# Tuning a minibinder against a DUF1376 protein

An acidic helix face that runs into a glycine-rich loop is an awkward thing to bind. Its carboxylates need polar partners to compensate for lost water, while the glycines offer little besides backbone. That is the site here, on a DUF1376 domain-containing protein from Chromatiaceae (the sequence may be just one domain). Every structure and outcome below is computed, with no binding measurements behind it.

Target sequence: MAKPRNFFYFRVIPGDMELRTKGVSRDAELILHRLMRVYFTRDREIPATPAKIANLVGFTEGEVHDAWEDLAELIDIGGSEVRIPWFDAEVEEAQRRSQQGQHAAKRRWEGRP

Starting binder: MEHLSVEERKRLFRFARRAAREHVEALGGEPAPIEEAKRAVRRRARREFGVSAEDARRIVNAQFNLELEILRSR

Modelled complex:
């Protein structure tokens, strides 16, 4: 089977991510990675509350509370919604690429009456 | 924030958390007074810790969000 084209992806520079997450807790790092995926797939529509974040990333509220300081260093959780400014350009590029690719793939698939 | 030592970051977060808790406790979540308190705490964070306006905003506002959520869950 030919390698499927995946248009739902974002790129990560490993060295940058290592520097960003240096010194943060394991929970904060995992929350960040899961949150980046949700942020990407929800078009950045994530309420910046411990309860909503915990529900979306599969952690308890207590665990998110414990990670809050580390998360505040990494992302913007001081407004009404989560913002990840250092990730936004990549999200926007990936969404444009993904929308074009998914639209083309869906039309090819749906072209079977 | 990349210029701060681990110890300096801990002091900044402790300052921000304490300030947010004190203001939320005193103001009971009143929106306009809370926004004014955030601005005052951000100015102190910048002055005392040498962080940028953006870093101060991100850190201080996050701690206020946490304390307001705690208040609302009582």
């Amino acid at each position: 089977m030919a390698k499927p084209r995946n248009f739902f992806y974002f790129r990560v520079i490993p060295g940058d991510m290592e520097l960003r997450t240096k010194g943060v807790s394991r929970d904060a790092e995992l929350i960040l990675h899961r949150l980046m995926r949700v942020y990407f797939t929800r078009d950045r529509e994530i309420p910046a509350t411990p309860a909503k974040i915990a529900n979306l990333v599969g952690f308890t509220e207590g665990e998110v509370h414990d990670a809050w300081e580390d998360l505040a260093e990494l992302i913007d959780i001081g407004g009404s919604e989560v913002r990840i400014p250092w990730f936004d350009a990549e999200v926007e590029e990936a969404q444009r690429r993904s929308q074009q690719g998914q639209h083309a793939a869906k039309r090819r698939w749906e072209g079977r009456p | 924030m990349e210029h701060l030592s681990v110890e300096e970051r801990k002091r900044l977060f402790r300052f921000a958390r304490r300030a947010a808790r004190e203001h939320v406790e005193a103001l009971g979540g009143e929106p306009a007074p809370i926004e004014e308190a955030k601005r005052a705490v951000r100015r102190r964070a910048r002055r005392e810790f040498g962080v940028s306006a953006e870093d101060a905003r991100r850190i201080v506002n996050a701690q206020f969000n946490l304390e307001l959520e705690i208040l609302r869950s009582r």

The 74-residue binder lays its third helix across the target's His65, Trp68 and Ala72 and the loop from Ile75 to Gly79. Its first helix faces target Glu69 and Glu73. Both chains have a Glu69, so watch which is meant. Each trial modifies the running best, initially the starting design, and is compared with it.

## Trial 1: Leu66→Ala

Binder Leu66, in the third helix, rests against target His65 and Trp68. With alanine there, predicted affinity falls.

Ala66 still touches Trp68 but cannot reach His65. Binder Glu69 picks up contact with target Ala51, including a hydrogen bond to its backbone, but this apparently does not make up for the lost coverage. Leucine stays.

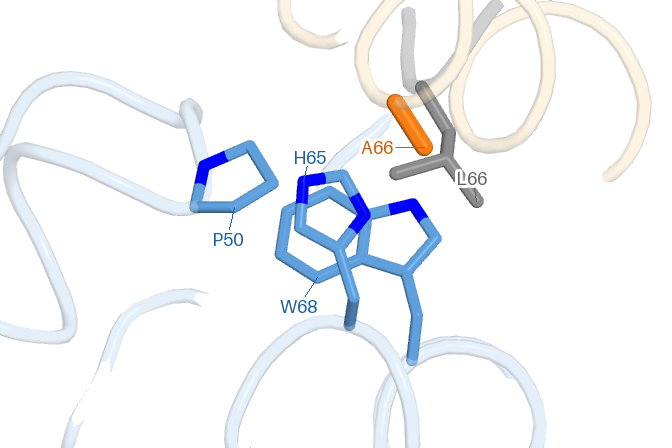
Leu66→Ala near target Pro50, His65 and Trp68, with the old side chain gray, the new one orange and target residues blue. The close-ups each come from a single predicted structure, whose polar contacts are dashed; the text counts only contacts that most of the models share.

## Trial 2: Ala62→Glu and Ile70→Val

Binder Ala62 sits against target Ile77 and hydrogen-bonds through its own backbone to Trp68, while binder Ile70 leans on target His65. Predicted affinity decreases sharply, and the pair is discarded.

The model finds no reliable binding orientation. A long, charged glutamate plausibly fits badly where a methyl group meets nonpolar surface, although this trial cannot separate the substitutions.

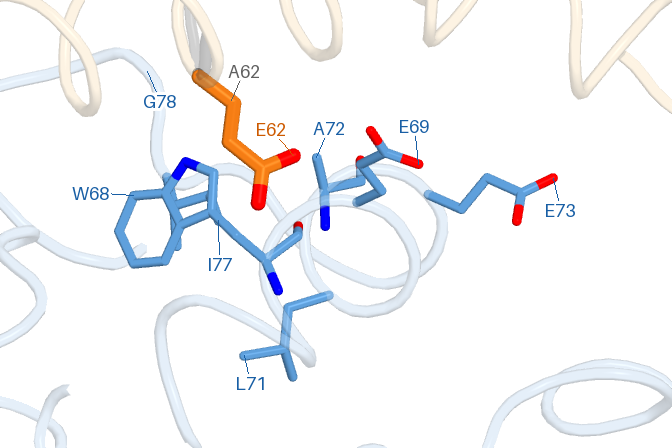
Ala62→Glu overlaid on the earlier pose, near target Trp68, Ala72 and Ile77.

## Trial 3: Arg9→Gly and Asn61→Thr

In the binder's first helix, Arg9 forms a salt bridge with target Glu73. In the third, Asn61 lies against target Gly78. Replacing both is computed to be strongly unfavorable.

The binder's placement becomes uncertain. Glycine removes a complementary charge and tends to weaken helices, and β-branched threonine is also a mediocre helix former. Either could contribute, and neither is kept.

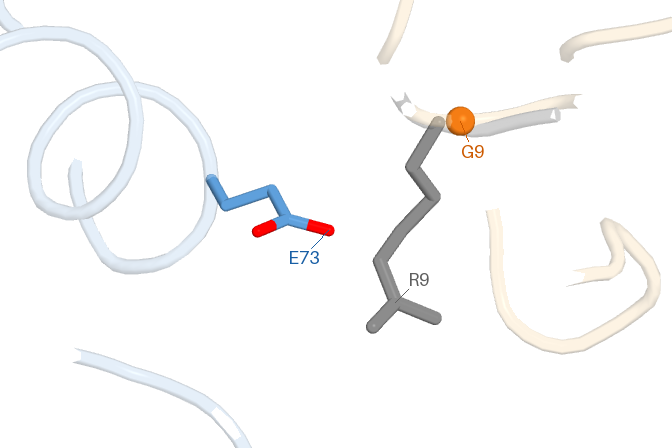
Arg9→Gly overlaid on the earlier pose, with target Glu73.

## Trial 4: Phe13→Tyr and Glu54→Asp

The ring of binder Phe13 covers target Glu69, Ala72 and Glu73, and binder Glu54 sits near the like charge of target Asp76. The modelled interface deteriorates, so the starting design remains the running best.

Tyr13 hydrogen-bonds to Glu73 but leaves Ala72, and Asp54 has no lasting contact. A new hydrogen bond and less apparent repulsion look attractive, but burying a hydroxyl has a desolvation cost, and aspartate suits helices less well than glutamate.

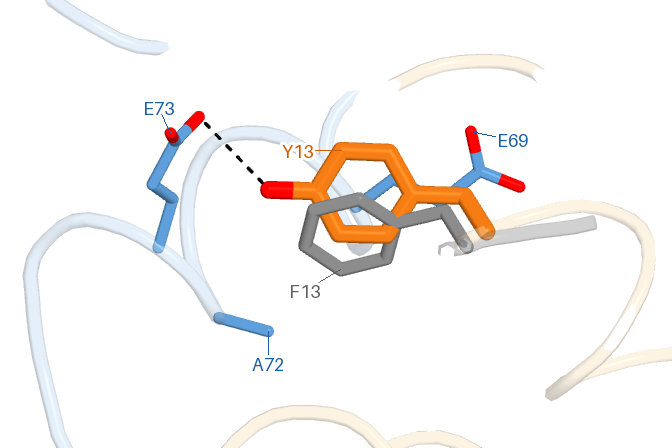
Phe13→Tyr beside target Glu69, Ala72 and Glu73.

## Trial 5: Asn65→Phe

Binder Asn65 nestles against target Gly78 and hydrogen-bonds to the backbone of Ile77, Gly78 and Gly79. Phenylalanine makes predicted affinity fall steeply.

No dependable complex emerges. An amide can both donate and accept hydrogen bonds, which suits exposed loop backbone. A phenyl ring cannot replace those bonds and probably crowds the loop, so asparagine stays.

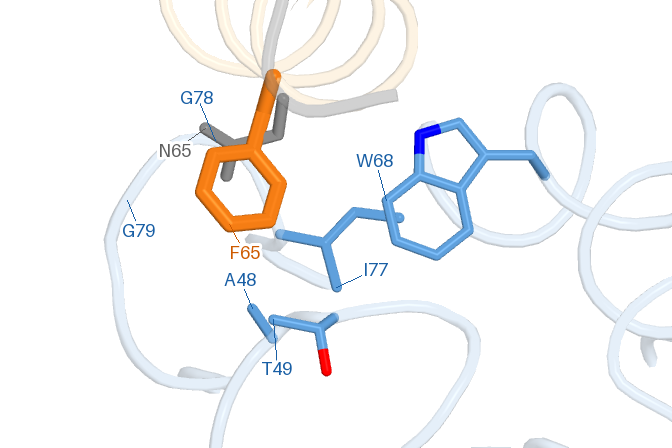
Asn65→Phe near target Trp68, Ile77, Gly78 and Gly79.

## Trial 6: Met1→Gln and Ile59→Phe

Met1, at the binder's N-terminus, touches target Glu73, whereas Ile59 in its third helix has no consistent partner. The pair is computed to be unfavorable and is dropped.

Gln1 lets go of the target, and Phe59 reaches Ala72. The lost methionine contact may outweigh that gain, or the ring may disturb the binder's own packing.

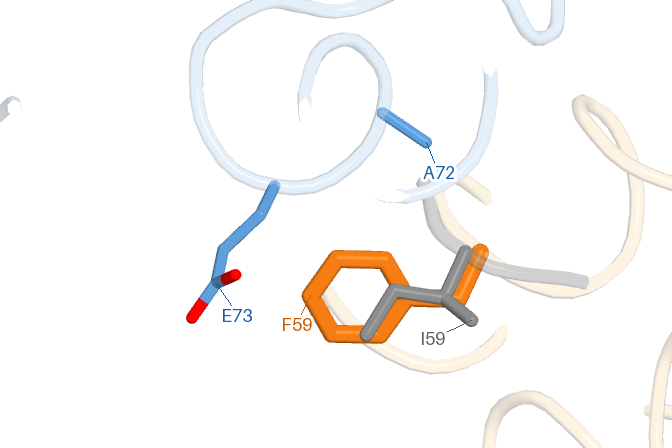
Ile59→Phe beside target Ala72 and Glu73.

## Trial 7: Asn61→Asp

Binder Asn61 contacts the target loop at Gly78. With aspartate, predicted affinity rises, and this variant becomes the running best.

Asp61 touches the same glycine, so the contacts do not explain the gain. One possibility is that the carboxylate steadies the helix by pairing with the binder's own Arg57 or Arg58, about a turn away.

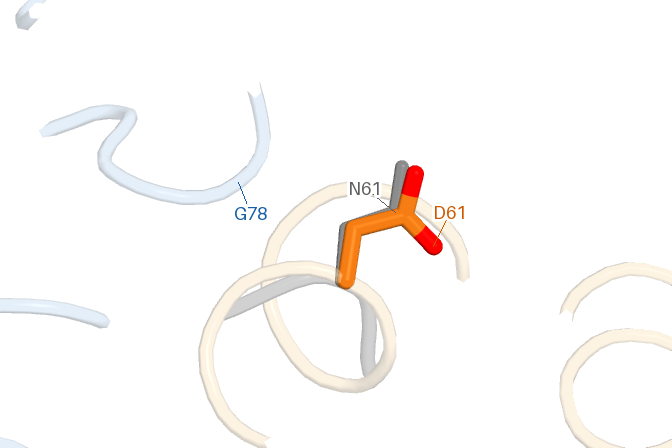
Asn61→Asp next to target Gly78.

## Trial 8: Gln63→Leu and Ser73→Arg

Binder Gln63 only grazes target Trp68 and Glu69, and binder Ser73, near the C-terminus, makes no persistent contact. The modelled interface improves, and both substitutions carry forward.

Leu63 remains marginal, but Arg73 forms a salt bridge with target Glu61. Elsewhere, binder Phe13 loses touch with target Ala72. The added charge pair is a plausible explanation, though helix-friendly leucine may contribute too.

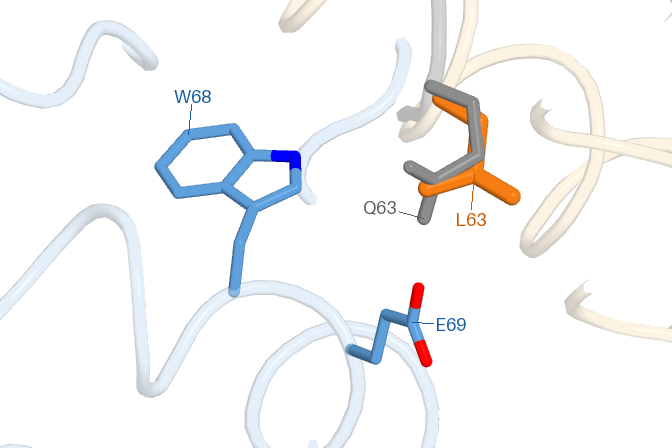
Gln63→Leu near target Trp68 and Glu69.

## Trial 9: Leu66→Gln and Arg73→Asn

Binder Leu66 covers target His65 and Trp68, and binder Arg73 pairs with target Glu61. Predicted affinity increases, giving a new running best with both substitutions.

Gln66 preserves the packing and adds hydrogen bonds to the side chain and backbone of His65. Asn73 holds Glu61 through a hydrogen bond in place of the salt bridge. Glutamine seems to combine the reach that alanine lacks with a useful polar tip, but its effect is not isolated.

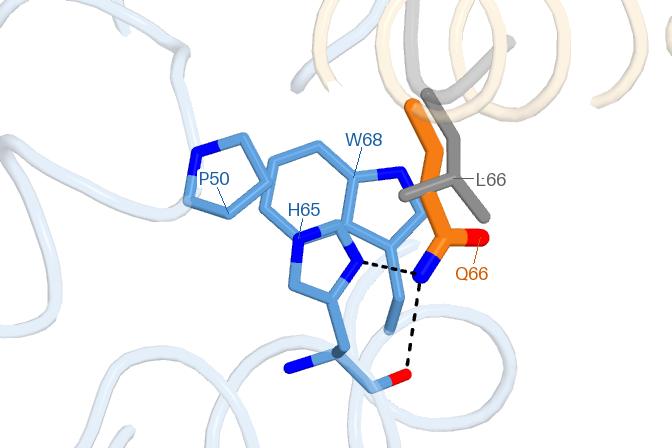
Leu66→Gln among target Pro50, His65 and Trp68.

## Trial 10: Phe13→Ile and Leu63→Tyr

Binder Phe13 now lies across target Glu69 and Glu73, while binder Leu63 brushes Trp68 and Glu69 on the target. Predicted affinity falls a long way, and the running best stands.

Ile13 reaches only Glu69, and Tyr63 settles against Trp68. Binder Met1 loses target Glu73, and binder Ile59 loses a contact it has acquired with target Ala72. Removing one ring and adding another may unsettle how the helices sit together.

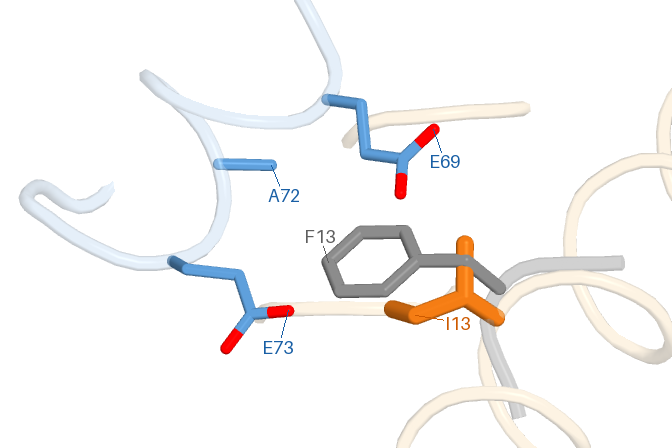
Phe13→Ile beside target Glu69, Ala72 and Glu73.

## Trial 11: Arg17→His and Glu69→Tyr

Binder Arg17 makes a salt bridge with target Glu69. The binder's own Glu69 touches target Pro50, close to the like-charged Glu61. Here the modelled interface deteriorates, and neither substitution is retained.

His17 offers target Glu69 only a hydrogen bond. Tyr69 spreads over target Thr49, Pro50, Glu61 and His65 and hydrogen-bonds to Glu61. Meanwhile, binder Gln66 stops packing against His65, and binder Ile59 leaves target Ala72. The ring may compete with Gln66, and the lost salt bridge may cost as well.

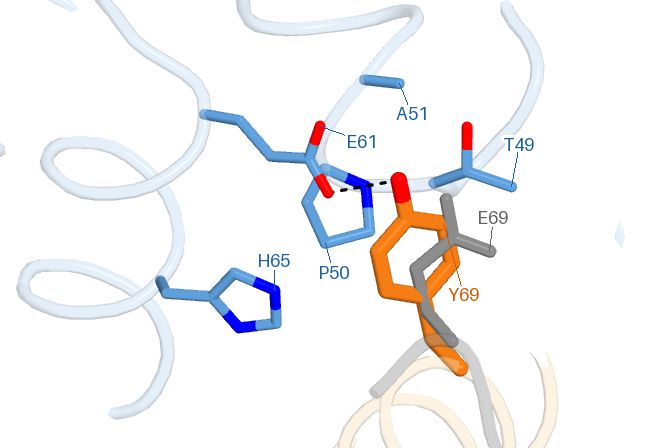
Glu69→Tyr in the binder, among target Thr49, Pro50, Glu61 and His65.

## Trial 12: Phe13→Arg

Binder Phe13 rests on target Glu69 and Glu73. Swapping it for arginine is computed to be highly unfavorable, so phenylalanine stays.

The model can no longer place the binder with confidence. Despite the acidic surroundings, this position seems to need a flat, nonpolar group against the glutamates' carbon stems. The ring may also support the binder's fold.

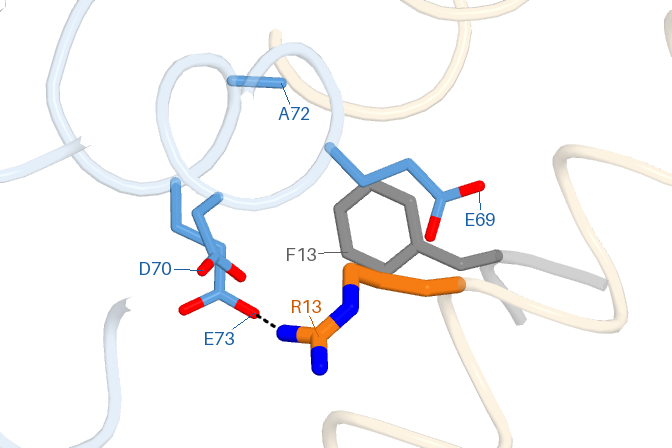
Phe13→Arg near target Glu69, Asp70, Ala72 and Glu73.

## Trial 13: Glu69→Ala and Ile70→Leu

Binder Glu69 contacts target Pro50 near Glu61, and binder Ile70 contacts target His65. Predicted affinity is essentially unchanged, and the running best is kept.

Ala69 and Leu70 maintain the Pro50 and His65 contacts, and the charge repulsion disappears. Binder Leu63 gains packing against target Glu69, while Ile59 and Gln66 lose theirs against target Ala72 and His65, respectively. These gains and losses may simply cancel.

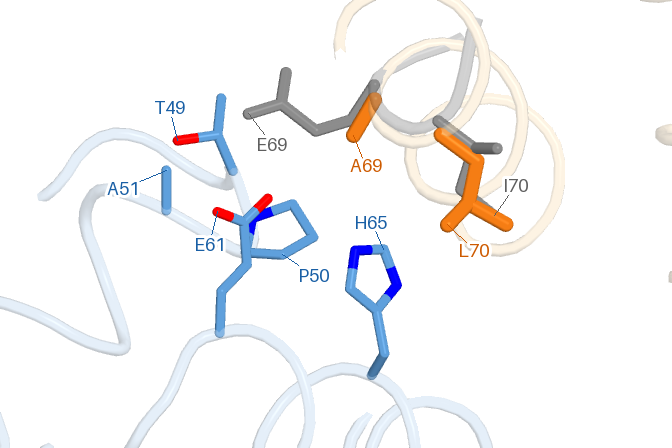
Glu69→Ala and Ile70→Leu in the binder, near target Pro50, Glu61 and His65.

## Trial 14: Asn65→Val and Asn73→Arg

Binder Asn65 grips the target backbone from Ile77 to Gly79, and binder Asn73 hydrogen-bonds to target Glu61. Predicted affinity decreases greatly, and both asparagines stay.

The binder shifts position. Val65 has no stable partner, Arg73 lands on target Ala89, and binder Met1, Arg9 and Arg58 lose interactions with target Glu73. Since Arg73 is accommodated in trial 8, suspicion falls on valine, whose side chain, like phenylalanine's, cannot hydrogen-bond to the loop.

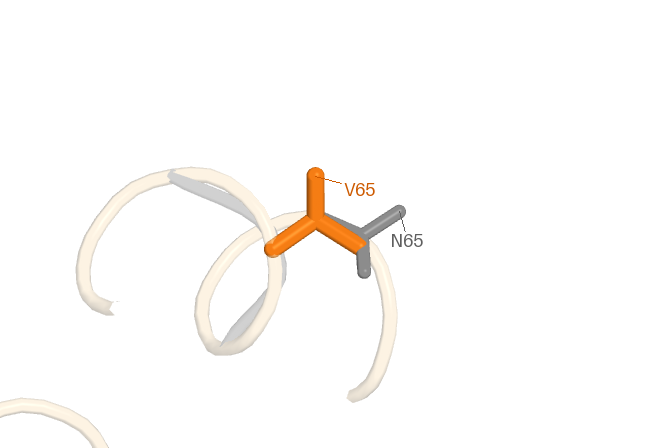
Asn65→Val with the old binder overlaid on the new pose, where no target residue is close enough to draw.

## Trial 15: Ala62→Asn and Gln66→Phe

Binder Ala62 meets target Trp68 and Ile77. A turn along, binder Gln66 packs against target His65 and Trp68 and hydrogen-bonds to the histidine. The modelled interface deteriorates severely, and the pair is discarded.

No credible pose is found. Both substitutions add bulk around Trp68, and phenylalanine also gives up the hydrogen bonds to His65, so either could be responsible.

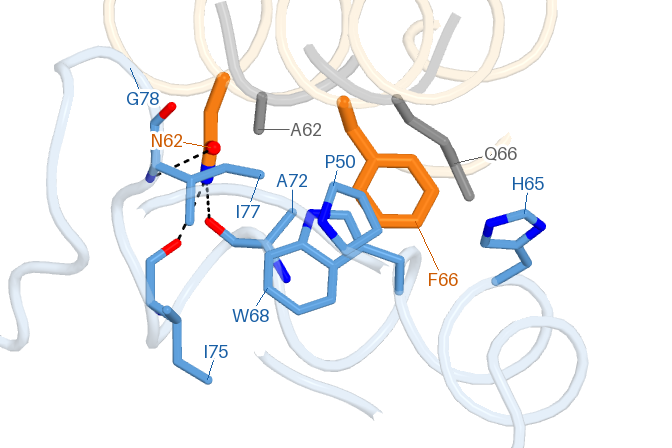
Ala62→Asn and Gln66→Phe near target His65, Trp68 and Ile77.

## Trial 16: Ala62→Leu

Binder Ala62 has its methyl against target Ile77 and its backbone bonded to Trp68. With leucine as the only substitution, predicted affinity falls sharply. Alanine stays.

The docking is again unresolved. Leucine is nonpolar and favors helices, which leaves size as the likely problem. A tight space would also fit the results with glutamate and asparagine here.

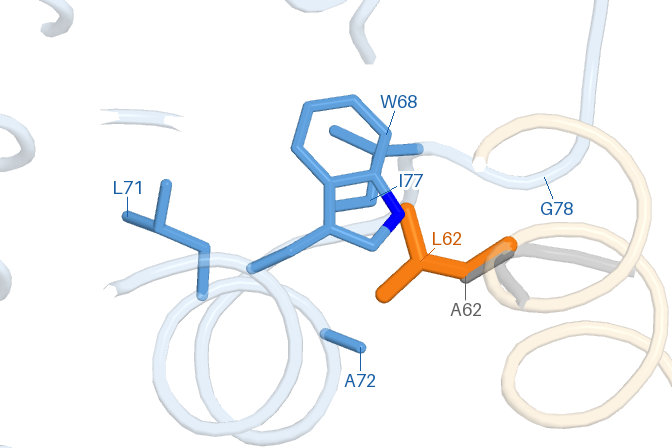
Ala62→Leu overlaid on the earlier pose, near target Trp68, Leu71, Ala72 and Ile77.

## Trial 17: Ile70→Val

Binder Ile70 lies against target His65. Shortening it to valine leaves predicted affinity about level, and the running best does not change.

Val70 only skims the histidine, suggesting that this contact contributes little. That also points to Ala62→Glu as the main problem in trial 2, although the background differs.

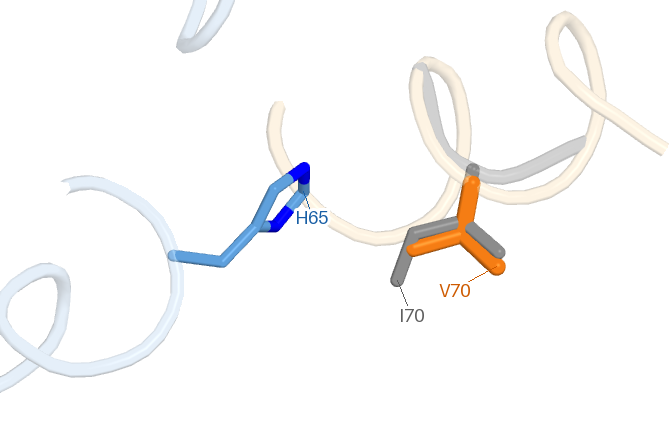
Ile70→Val next to target His65.

## Trial 18: Phe13→Tyr

Binder Phe13 spans target Glu69 and Glu73. Tyrosine, this time on its own, is computed to be unfavorable and is not kept.

Tyr13 retains the packing and hydrogen-bonds to Glu73. However, binder Met1 loses its contact with that glutamate, binder Arg58 loses its bond to the glutamate's backbone, and binder Ile59 leaves target Ala72. The hydroxyl appears to gain its bond at its neighbors' expense.

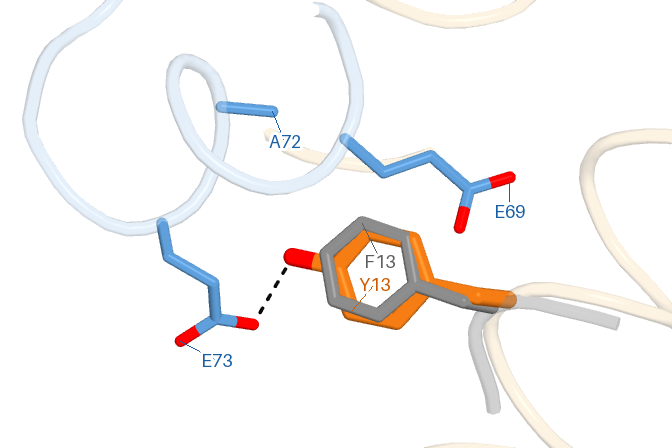
Phe13→Tyr alongside target Glu69, Ala72 and Glu73.

## Trial 19: Leu63→Pro and Glu69→Lys

Binder Leu63 lightly touches target Trp68 and Glu69, and the binder's Glu69 rests on target Pro50 near Glu61. Predicted affinity decreases drastically, and the pair is dropped.

The model yields no trustworthy arrangement. Proline lacks a backbone NH and probably disrupts the main binding helix, which could mask any benefit from placing lysine near Glu61.

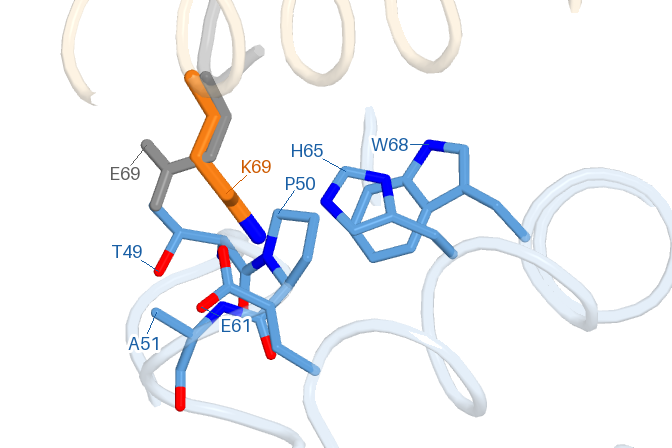
Glu69→Lys in the binder, overlaid on the earlier pose near target Pro50, Glu61 and His65.

## The best design and what the target wants

The overall best comes from trial 9. It differs from the start by Asn61→Asp, Gln63→Leu, Leu66→Gln and Ser73→Asn, with much higher predicted affinity and a confidently modelled interface.

Final binder: MEHLSVEERKRLFRFARRAAREHVEALGGEPAPIEEAKRAVRRRARREFGVSAEDARRIVDALFNQELEILRNR

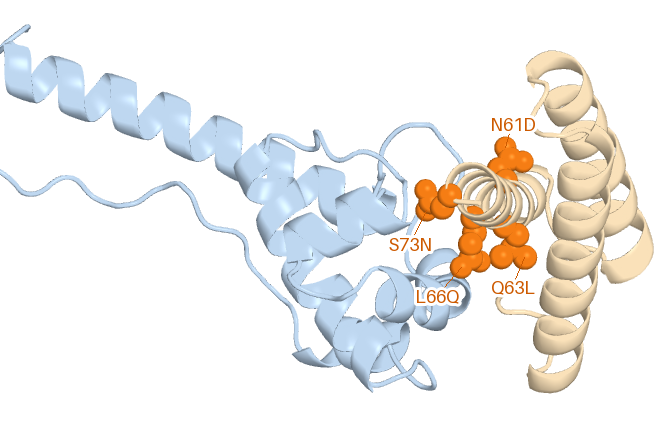
The final complex, with the target pale blue, the binder pale orange and the side chains that differ from the start as orange spheres.

The predictions favor an intact third helix with tiny Ala62 against target Trp68 and Ile77, and the amide of Asn65 bonded to the target loop's backbone. Beside them, they prefer aspartate to asparagine at binder position 61. Position 66 seems to need enough length to reach target His65, and the favored combination has glutamine there, with Asn73 bonded to target Glu61.

On the acidic face, the predictions favor binder Phe13 over tyrosine or arginine. The best design also keeps salt bridges from Arg9, Arg17 and Arg57 to target Glu73, Glu69 and Asp76, respectively, plus Arg58's bonds to target backbone, though none is tested alone. Binder positions 69 and 70 look more forgiving of modest aliphatic side chains.

The predictions argue against bulk at binder position 62, nonpolar residues at 65 and, probably, proline within the helix. They also show that an added contact can fail to help when neighboring ones are lost.